The target was a toxin from Pseudomonadota.

Target sequence: MKGYVLSKAAVADLDDIWDYTFDNWGQEQADRYVNDIRKACEALGLGQRSGRPIDDIWPGLFKLAINSHFLFYRALEDGRAGIVRILHKRMNVEARLGDTPLH

Starting nanobody sequence: QVQLQESGGGLVQPGGSLRLSCAASGSISKLLFLGWYRQAPGKQREQVATIFYNGSTDYADSVKGRFTISRDNAKNTVYLQMNSLKPEDTAVYYCNAAVAGPGGTATESWGQGTQVTVSS

The predicted pose of the binder on its target:
């Protein structure tokens, strides 16, 4: 991988995660959480980590577990990891990614 | 579109100090992850110090207490003050940032690197 890029939505997700963690557990916990996400983005960009494919929901999309969140990404044609969303594990992931779950 | 420019590297004796600077230019909305990384010959690149947009810092264990990262948001510049330098600190030092432009997408950018050499 030749690095990473965060979508506009993923940037907003990151801000929300920091704010929520800060409000509930303070600055030290929020900083650690965001740094863990940063390290995961870098590792994906370097090819040092890889997520699990979720092609049944969205062809070409992968997820990587980070603490209580999933980092959703795709491999871009230029070799970068494209971070699409960063969503809490208990969220309705299919609705947030634009897919409707089948019952 | 965003460019990172390092300066301040050089040759220094063990126990000496250097201050690295990294200036970001271009259309910048937000500087998310801003930091310094280094790569010694034959080794993988490693994180040295990172500063988050709220001022919080993170350091590699090998540099804690000797290096200090800081930022000047008005100048979009990050600094690395390196004290008590050791031969094992010899490396090319790279500035890195994830920078959001006006469109909100954040792109990872790297500087070209600046050589730091600590000769014994």
């Amino acid at each position: 991988m030749k690095g990473y890029v965060l979508s506009k939505a993923a940037v907003a997700d990151l801000d929300d995660i920091w704010d929520y963690t800060f409000d509930n557990w303070g600055q030290e916990q929020a900083d650690r959480y965001v740094n863990d996400i940063r390290k995961a983005c870098e590792a994906l960009g370097l090819g040092q980590r890889s997520g699990r494919p979720i092609d049944d929901i969205w062809p070409g999309l992968f997820k990587l577990a980070i603490n209580s969140h999933f980092l959703f990404y795709r491999a871009l044609e230029d070799g970068r990891a494209g971070i699409v969303r960063i969503l809490h594990k208990r969220m309705n992931v299919e609705a947030r990614l634009g897919d409707t779950p089948l019952h | 579109q965003v460019q990172l420019q390092e300066s301040g590297g050089g040759l220094v004796q063990p126990g000496g100090s250097l201050r690295l600077s990294c200036a970001a230019s271009g259309s910048i909305s937000k500087l998310l992850f801003l930091g310094w990384y280094r790569q010694a010959p034959g080794k993988q690149r490693e994180q040295v110090a990172t500063i988050f947009y709220n001022g919080s810092t993170d350091y590699a264990d090998s540099v804690k207490g000797r290096f200090t990262i800081s930022r000047d948001n008005a100048k979009n510049t990050v600094y690395l003050q390196m004290n008590s330098l050791k031969p094992e600190d010899t490396a090319v030092y790279y500035c890195n940032a994830a920078v959001a432009g006006p469109g909100g997408t954040a792109t990872e950018s790297w500087g070209q690197g600046t050589q730091v050499t600590v000769s014994s």

All structures and outcomes described here were computed, and none was measured in an experiment.

The first mutant, p.Phe33Lys + p.Tyr53Phe + p.Glu108Asp, was computed against the starting design and came out strongly negative for binding. Binder Phe33 in CDR1 had rested against target Leu14, Val34 and Arg38, binder Tyr53 had grazed target Asp15, and binder Glu108 had hydrogen-bonded to the backbone of target Tyr4. The mutant could not be placed reliably. Lysine plausibly suited that partly hydrophobic, partly positive patch poorly, but its effect was not isolated.

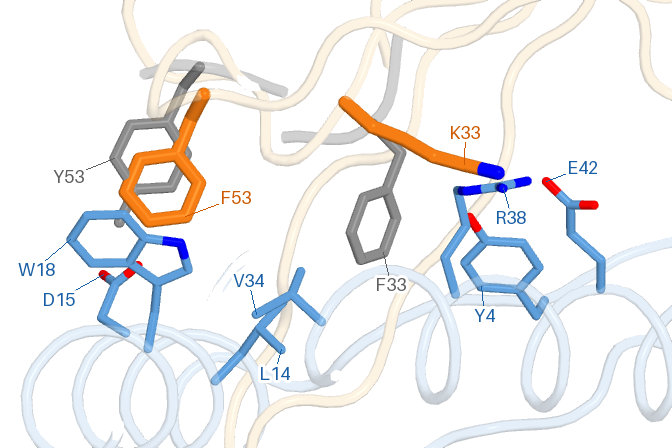
Replacements p.Phe33Lys + p.Tyr53Phe overlaid on the earlier pose, with old side chains gray, new ones orange and target residues, including Leu14, Asp15, Val34 and Arg38, blue. Dashes in these pictures mark polar contacts in a single prediction; only those that persist from model to model count as bonds in the text.

With p.Ala100Lys, the modelled complex seemed far more loosely bound than that of the starting design. Binder Ala100 in CDR3 had made no consistent contact with the target, and the mutant had no dependable binding geometry, so the contacts did not explain the loss.

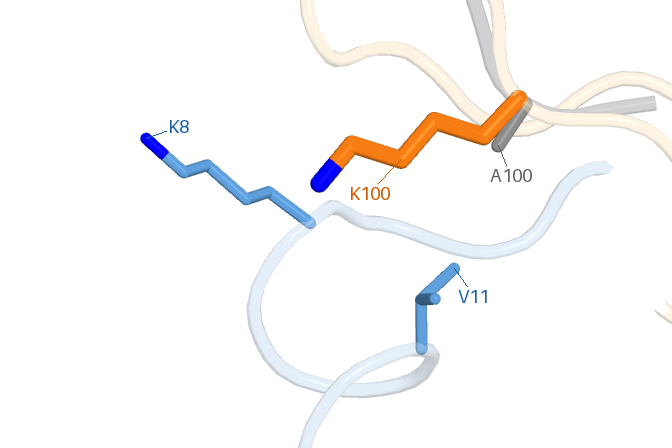
Replacement p.Ala100Lys overlaid on the earlier pose, near target Lys8 and Val11.

The p.Asn54Arg + p.Ala100Lys + p.Gly104Ser mutant, set against the starting design, was predicted to be a stronger binder. In CDR2, Arg54 kept the contact that asparagine had made with target Trp18 and added salt bridges to target Asp15 and Asp19. In CDR3, Ser104 leaned on target Lys8, which glycine had only brushed, while binder Lys100 made no lasting contact. Charge pairing was a plausible source of the gain, although the replacements came together. All three were carried into the new running best, including the lysine that had fared badly alone.

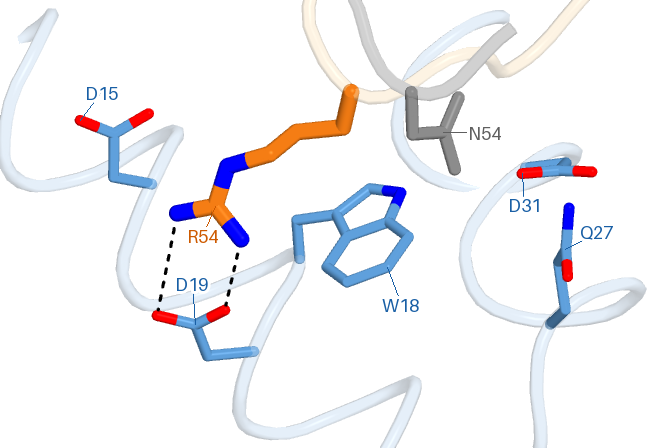
Replacement p.Asn54Arg with target Asp15, Trp18 and Asp19.

Regarding the target, the p.Arg54Asp mutant was computed to be a far worse binder than the running best. Binder Arg54 had lain against target Trp18 and paired with target Asp15 and Asp19; with aspartate, no trustworthy pose emerged. A short, negative side chain probably exchanged attraction for repulsion at this acidic stretch of helix.

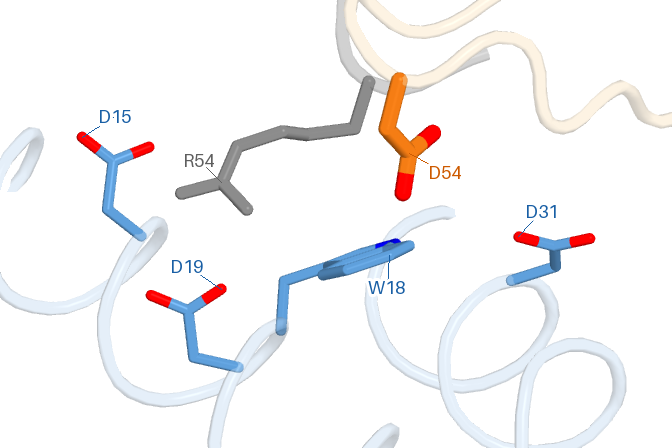
Replacement p.Arg54Asp overlaid on the earlier pose, beside target Asp15, Trp18 and Asp19.

The replacement p.Phe33Leu, when placed in the running best, shifted predicted binding very unfavorably. The binder's phenyl ring had nestled among target Leu14, Val34 and Arg38, whereas the leucine mutant's placement was uncertain. Hydrophobicity alone was apparently insufficient. A broad, flat ring can cover aliphatic groups and lie along an arginine in a way that a branched side chain cannot.

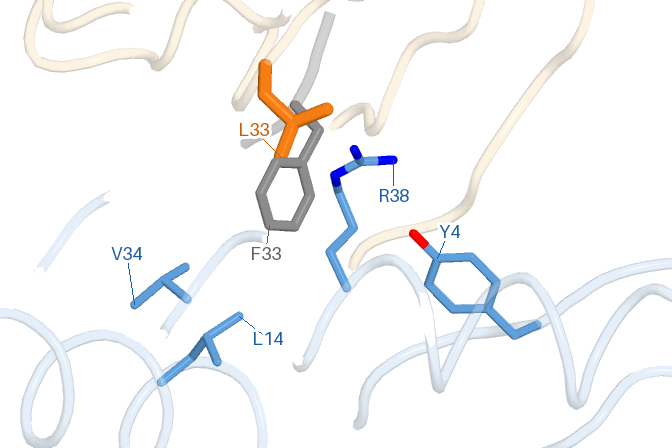
Replacement p.Phe33Leu among target Leu14, Val34 and Arg38.

The p.Phe33Ala + p.Asp58Asn + p.Ala106Ser mutant was expected to show much weaker binding than the running best. It lacked both the ring at binder position 33 and the charge with which binder Asp58 had bridged to target Arg38 and Lys39. Binder Ala106 had touched target Leu6 and shared a backbone hydrogen bond with it, which serine could in principle retain. With no reliable complex to inspect, the loss could not be divided among the replacements.

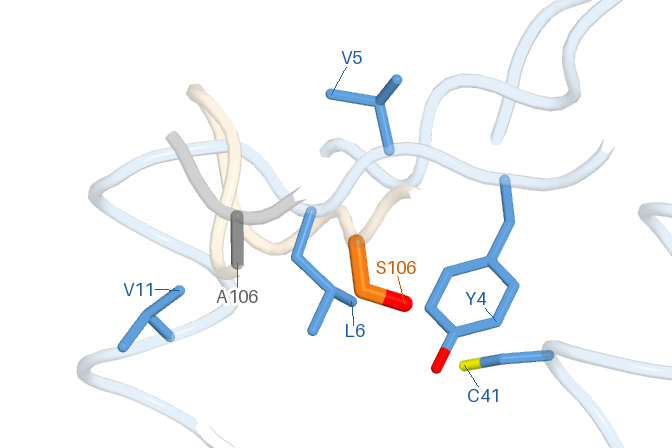
Replacement p.Ala106Ser overlaid on the earlier pose, near target Tyr4, Val5 and Leu6.

Computed against the running best, p.Thr105Pro was positive for binding. Binder Thr105 in CDR3 had only skimmed target Val5 through Lys8, whereas proline settled against target Val5 and His103. Packing was lost between binder Ser104 and target Lys8, and between binder Ala106 and target Leu6. Proline restricts the backbone and offers a nonpolar ring, so it may have steadied the loop beside the target's strand. It joined the running best.

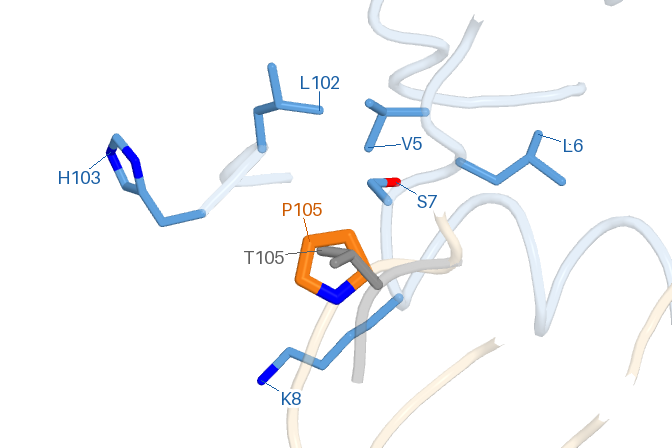
Replacement p.Thr105Pro with target Val5, Leu6 and His103.

With p.Arg54Asn, the modelled complex seemed far more loosely bound. Restoring the original residue removed the arginine that now touched target Trp18 and formed a salt bridge with target Asp19, and it left the pose unresolved. This reversal isolated binder Arg54 as important in the running best, probably for its reach and charge.

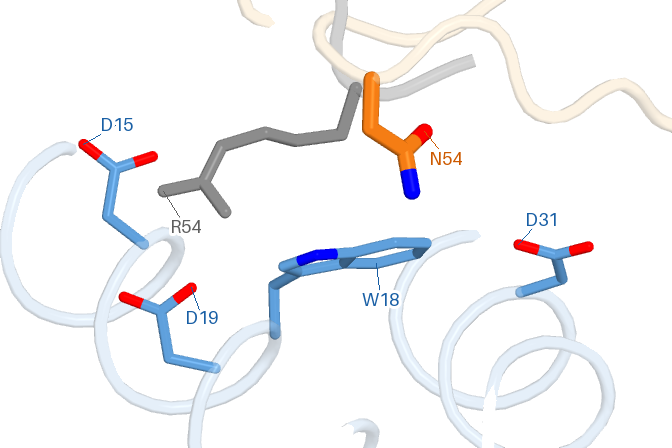
Replacement p.Arg54Asn overlaid on the earlier pose, beside target Trp18 and Asp19.

The p.Glu108Gln mutant, set against the running best, was predicted to be a much weaker binder. Like glutamate, glutamine at this CDR3 position lay against target Tyr4 and hydrogen-bonded to its backbone, and it even removed a negative charge near target Glu42. The local contacts therefore did not explain the result. Farther away, binder Phe52 gained contact with target Asn35, but binder Leu32 and Phe33 lost target Leu14, and binder Thr50 lost its hydrogen bond to target Arg38.

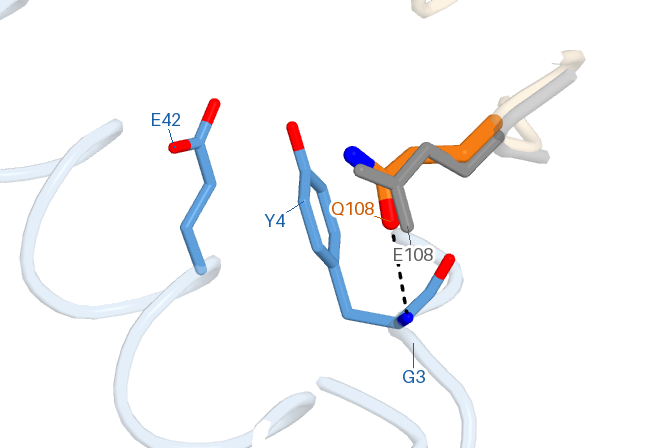
Replacement p.Glu108Gln with target Gly3, Tyr4 and Glu42.

Regarding the target, the p.Leu34Val mutant was computed to be a better binder than the running best. Neither side chain at this CDR1 position touched the target consistently, although binder Lys100 gained a contact with target Val11. The benefit was presumably indirect, perhaps through altered packing within the nanobody next to its Phe33. Val34 was carried forward.

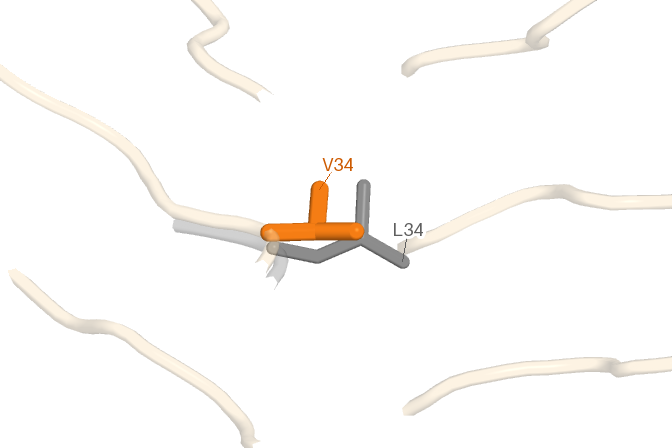
Replacement p.Leu34Val, with no target residue near enough to be drawn.

The combination p.Phe52Trp + p.Arg54Lys + p.Asp58Arg, when placed in the running best, shifted predicted binding very unfavorably. Binder Trp52 preserved the contacts with target Leu14, Trp18 and Val34, and binder Lys54 preserved those with target Trp18 and Asp19. Binder Arg58, however, gave up the salt bridges to target Arg38 and Lys39 and sat near the like charge of target Arg32. Binder Thr50 also parted from target Arg38, and binder Leu32 from target Leu14. The charge reversal seemed the likeliest cause, but it was not tested alone.

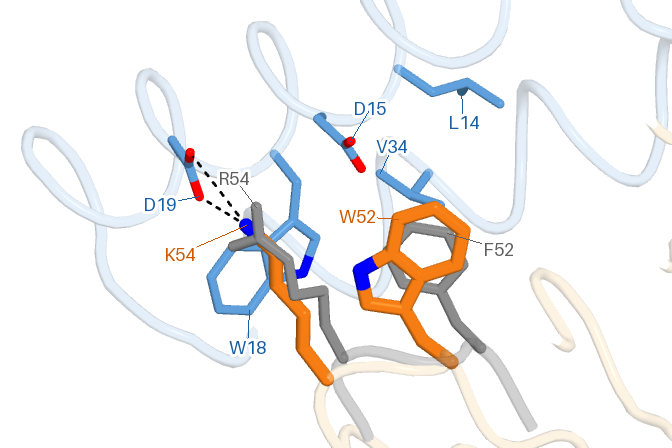
Replacements p.Phe52Trp + p.Arg54Lys with target Leu14, Trp18, Asp19 and Val34.

The p.Phe33Leu + p.Phe52Tyr + p.Asp58Asn mutant was expected to bind far more weakly than the running best. No convincing pose was found. Binder Phe33 and Phe52 had shared the hydrophobic surface of target Leu14 and Val34, while binder Asp58 had paired with target Arg38 and Lys39. Since p.Phe33Leu had already been damaging alone, this mutant said little about the added hydroxyl or the neutralized charge.

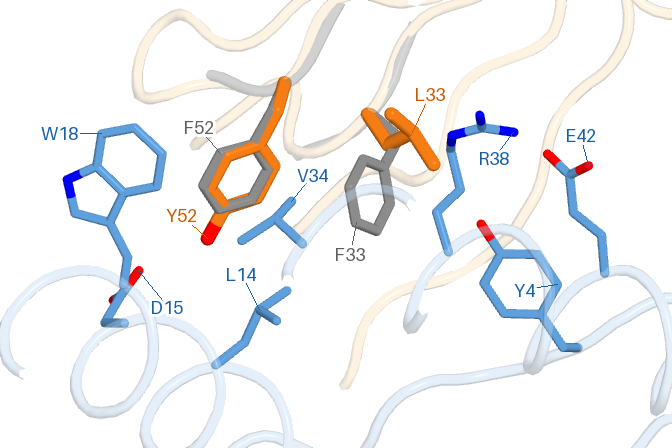
Replacements p.Phe33Leu + p.Phe52Tyr overlaid on the earlier pose, near target Leu14, Trp18, Val34 and Arg38.

Computed against the running best, p.Tyr53Gly was negative for binding. By this stage, binder Tyr53 in CDR2 lay against target Asp15 and hydrogen-bonded to it, and glycine did neither. Binder Phe52 traded target Trp18 for Asn35 and Arg38, binder Thr50 lost target Arg38, and binder Lys30 gained target Val11. Besides removing a contact, the flexible glycine may have let the loop rearrange.

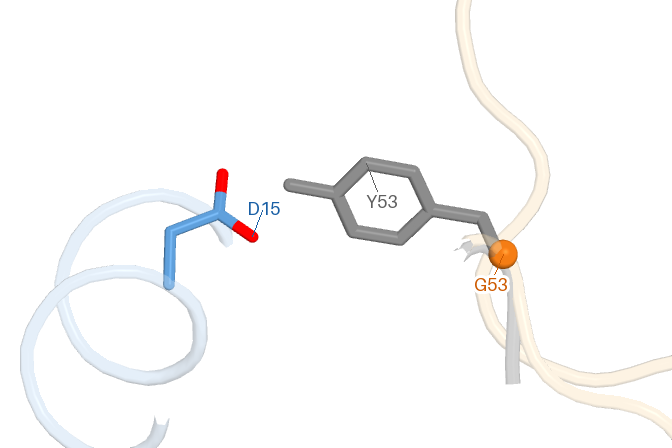
Replacement p.Tyr53Gly beside target Asp15.

With p.Thr50His, the modelled complex seemed much more loosely bound. Binder Thr50 in CDR2 had sat against target Arg38 and hydrogen-bonded to it, but the histidine mutant could not be positioned with any certainty. The larger ring may have crowded an arginine that binder Phe33 and Asp58 also engaged.

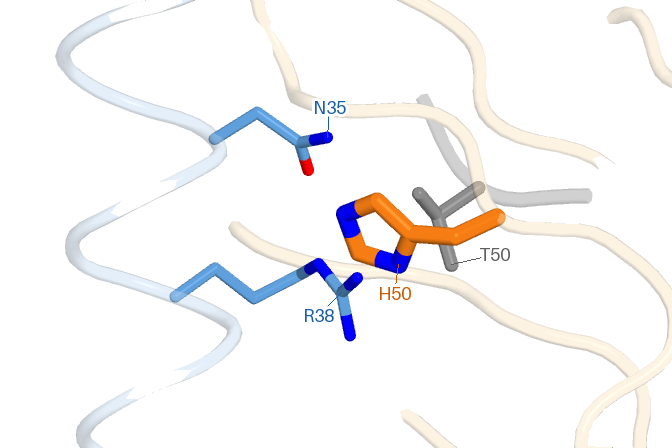
Replacement p.Thr50His with target Asn35 and Arg38.

The p.Gly101Leu mutant, set against the running best, was predicted to be a far weaker binder. Binder Gly101 had no persistent target contact and the mutant gave no reliable pose, so contacts offered no explanation. CDR3 may have needed the small size or backbone freedom of glycine to take its shape.

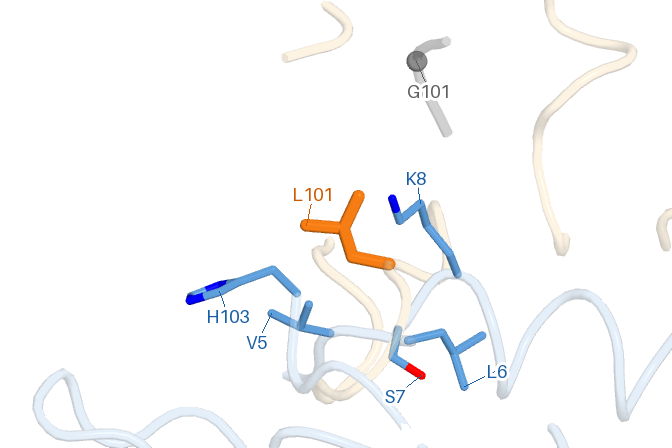
Replacement p.Gly101Leu overlaid on the earlier pose, near target Val5, Leu6, Ser7 and Lys8.

Regarding the target, the p.Arg54Asn + p.Lys100Arg + p.Pro105Ser mutant was computed to be a much worse binder than the running best. Binder Arg54 had engaged target Trp18 and Asp19, while binder Lys100 and Pro105 had touched target Val11 and Val5, respectively. The new contacts could not be established. Losing Arg54 might have sufficed, given its earlier effect alone, so the other replacements could not be judged.

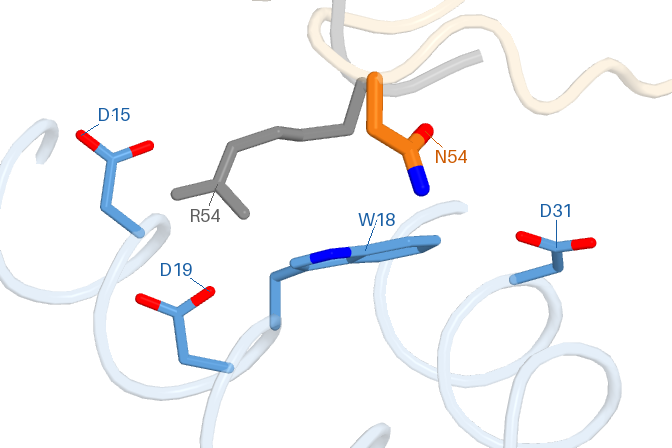
Replacement p.Arg54Asn overlaid on the earlier pose, with target Asp15, Trp18 and Asp19.

The combination p.Phe33Tyr + p.Arg54Met + p.Ala98Ile, when placed in the running best, left predicted binding about where it was. The pose nevertheless shifted. Binder Tyr33 kept target Val34 and Arg38 but lost Leu14, and binder Ile98 met target Val11 where alanine had met target Tyr4. Binder Met54 lay against target Trp18, Gln27 and Asp31, with a backbone hydrogen bond to the last. Binder Lys30 took over the salt bridge to target Asp19 and, with binder Leu32, reached target Trp18. These gains may have offset the hydrogen bonds lost from binder Tyr37 to target Glu42 and from binder Thr50 to target Arg38. The mutant was not carried forward.

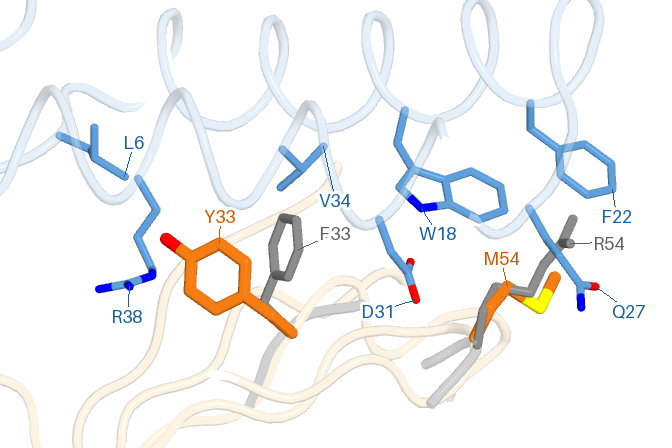
Replacements p.Phe33Tyr + p.Arg54Met, with the old binder overlaid on the new pose, near target Trp18, Gln27, Asp31, Val34 and Arg38.

The p.Glu108His mutant was expected to show far weaker binding than the running best. Binder Glu108 had held target Tyr4 through packing and a hydrogen bond to its backbone, and histidine yielded no credible arrangement. Together with the glutamine result, this suggested that the carboxylate mattered beyond simply being polar.

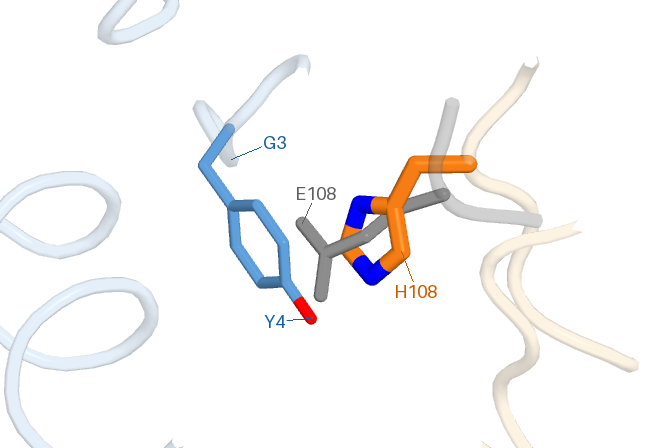
Replacement p.Glu108His overlaid on the earlier pose, beside target Gly3 and Tyr4.

Computed against the running best, p.Ser56His was strongly negative for binding. Binder Ser56 in CDR2 had both touched and hydrogen-bonded to target Asp31. Histidine stayed in contact but lost the bond, probably because its bulkier ring could not place a donor where the small hydroxyl had been.

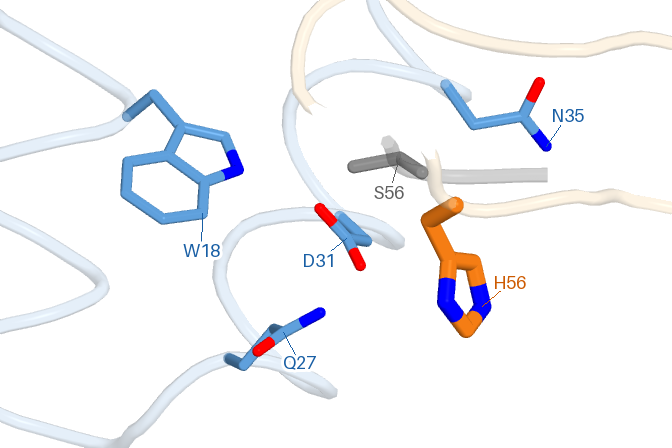
Replacement p.Ser56His with target Trp18, Gln27, Asp31 and Asn35.

The overall best design carried p.Leu34Val + p.Asn54Arg + p.Ala100Lys + p.Gly104Ser + p.Thr105Pro. It was predicted to bind far better than the starting nanobody, with moderate confidence in the modelled interface.

Final sequence: QVQLQESGGGLVQPGGSLRLSCAASGSISKLLFVGWYRQAPGKQREQVATIFYRGSTDYADSVKGRFTISRDNAKNTVYLQMNSLKPEDTAVYYCNAAVKGPGSPATESWGQGTQVTVSS

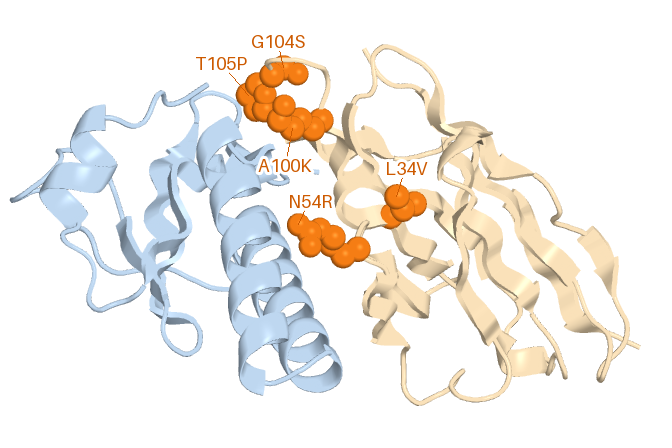
The whole final complex, with the target pale blue, the binder pale orange and the side chains that differ from the start as orange spheres.

Against the target's helices, the predictions favored aromatic rings at binder positions 33 and 52, covering target Leu14, Trp18, Val34 and Arg38. Around these they favored complementary charges: binder Lys30 and Arg54 toward target Asp15 and Asp19, and binder Asp58 toward target Arg38 and Lys39. The small hydroxyl side chains of binder Thr50 and Ser56 suited target Arg38 and Asp31, and binder Tyr53 suited target Asp15. Along the target's strand from Tyr4 to Leu6, they favored binder Pro105, the backbone of Ala106 and the carboxylate of Glu108. Binder Val34 and Gly101 apparently helped indirectly.

The predictions argued against a nonaromatic residue at binder position 33, aspartate or asparagine at 54, histidine at 50 or 56, glycine at 53, leucine at 101, and glutamine or histidine at 108. Losing the negative charge at binder position 58 also looked unfavorable, though only in combinations. Methionine at binder position 54 was tolerated in a shifted pose where binder Lys30 reached target Asp19, suggesting that this aspartate was best left with a positive partner.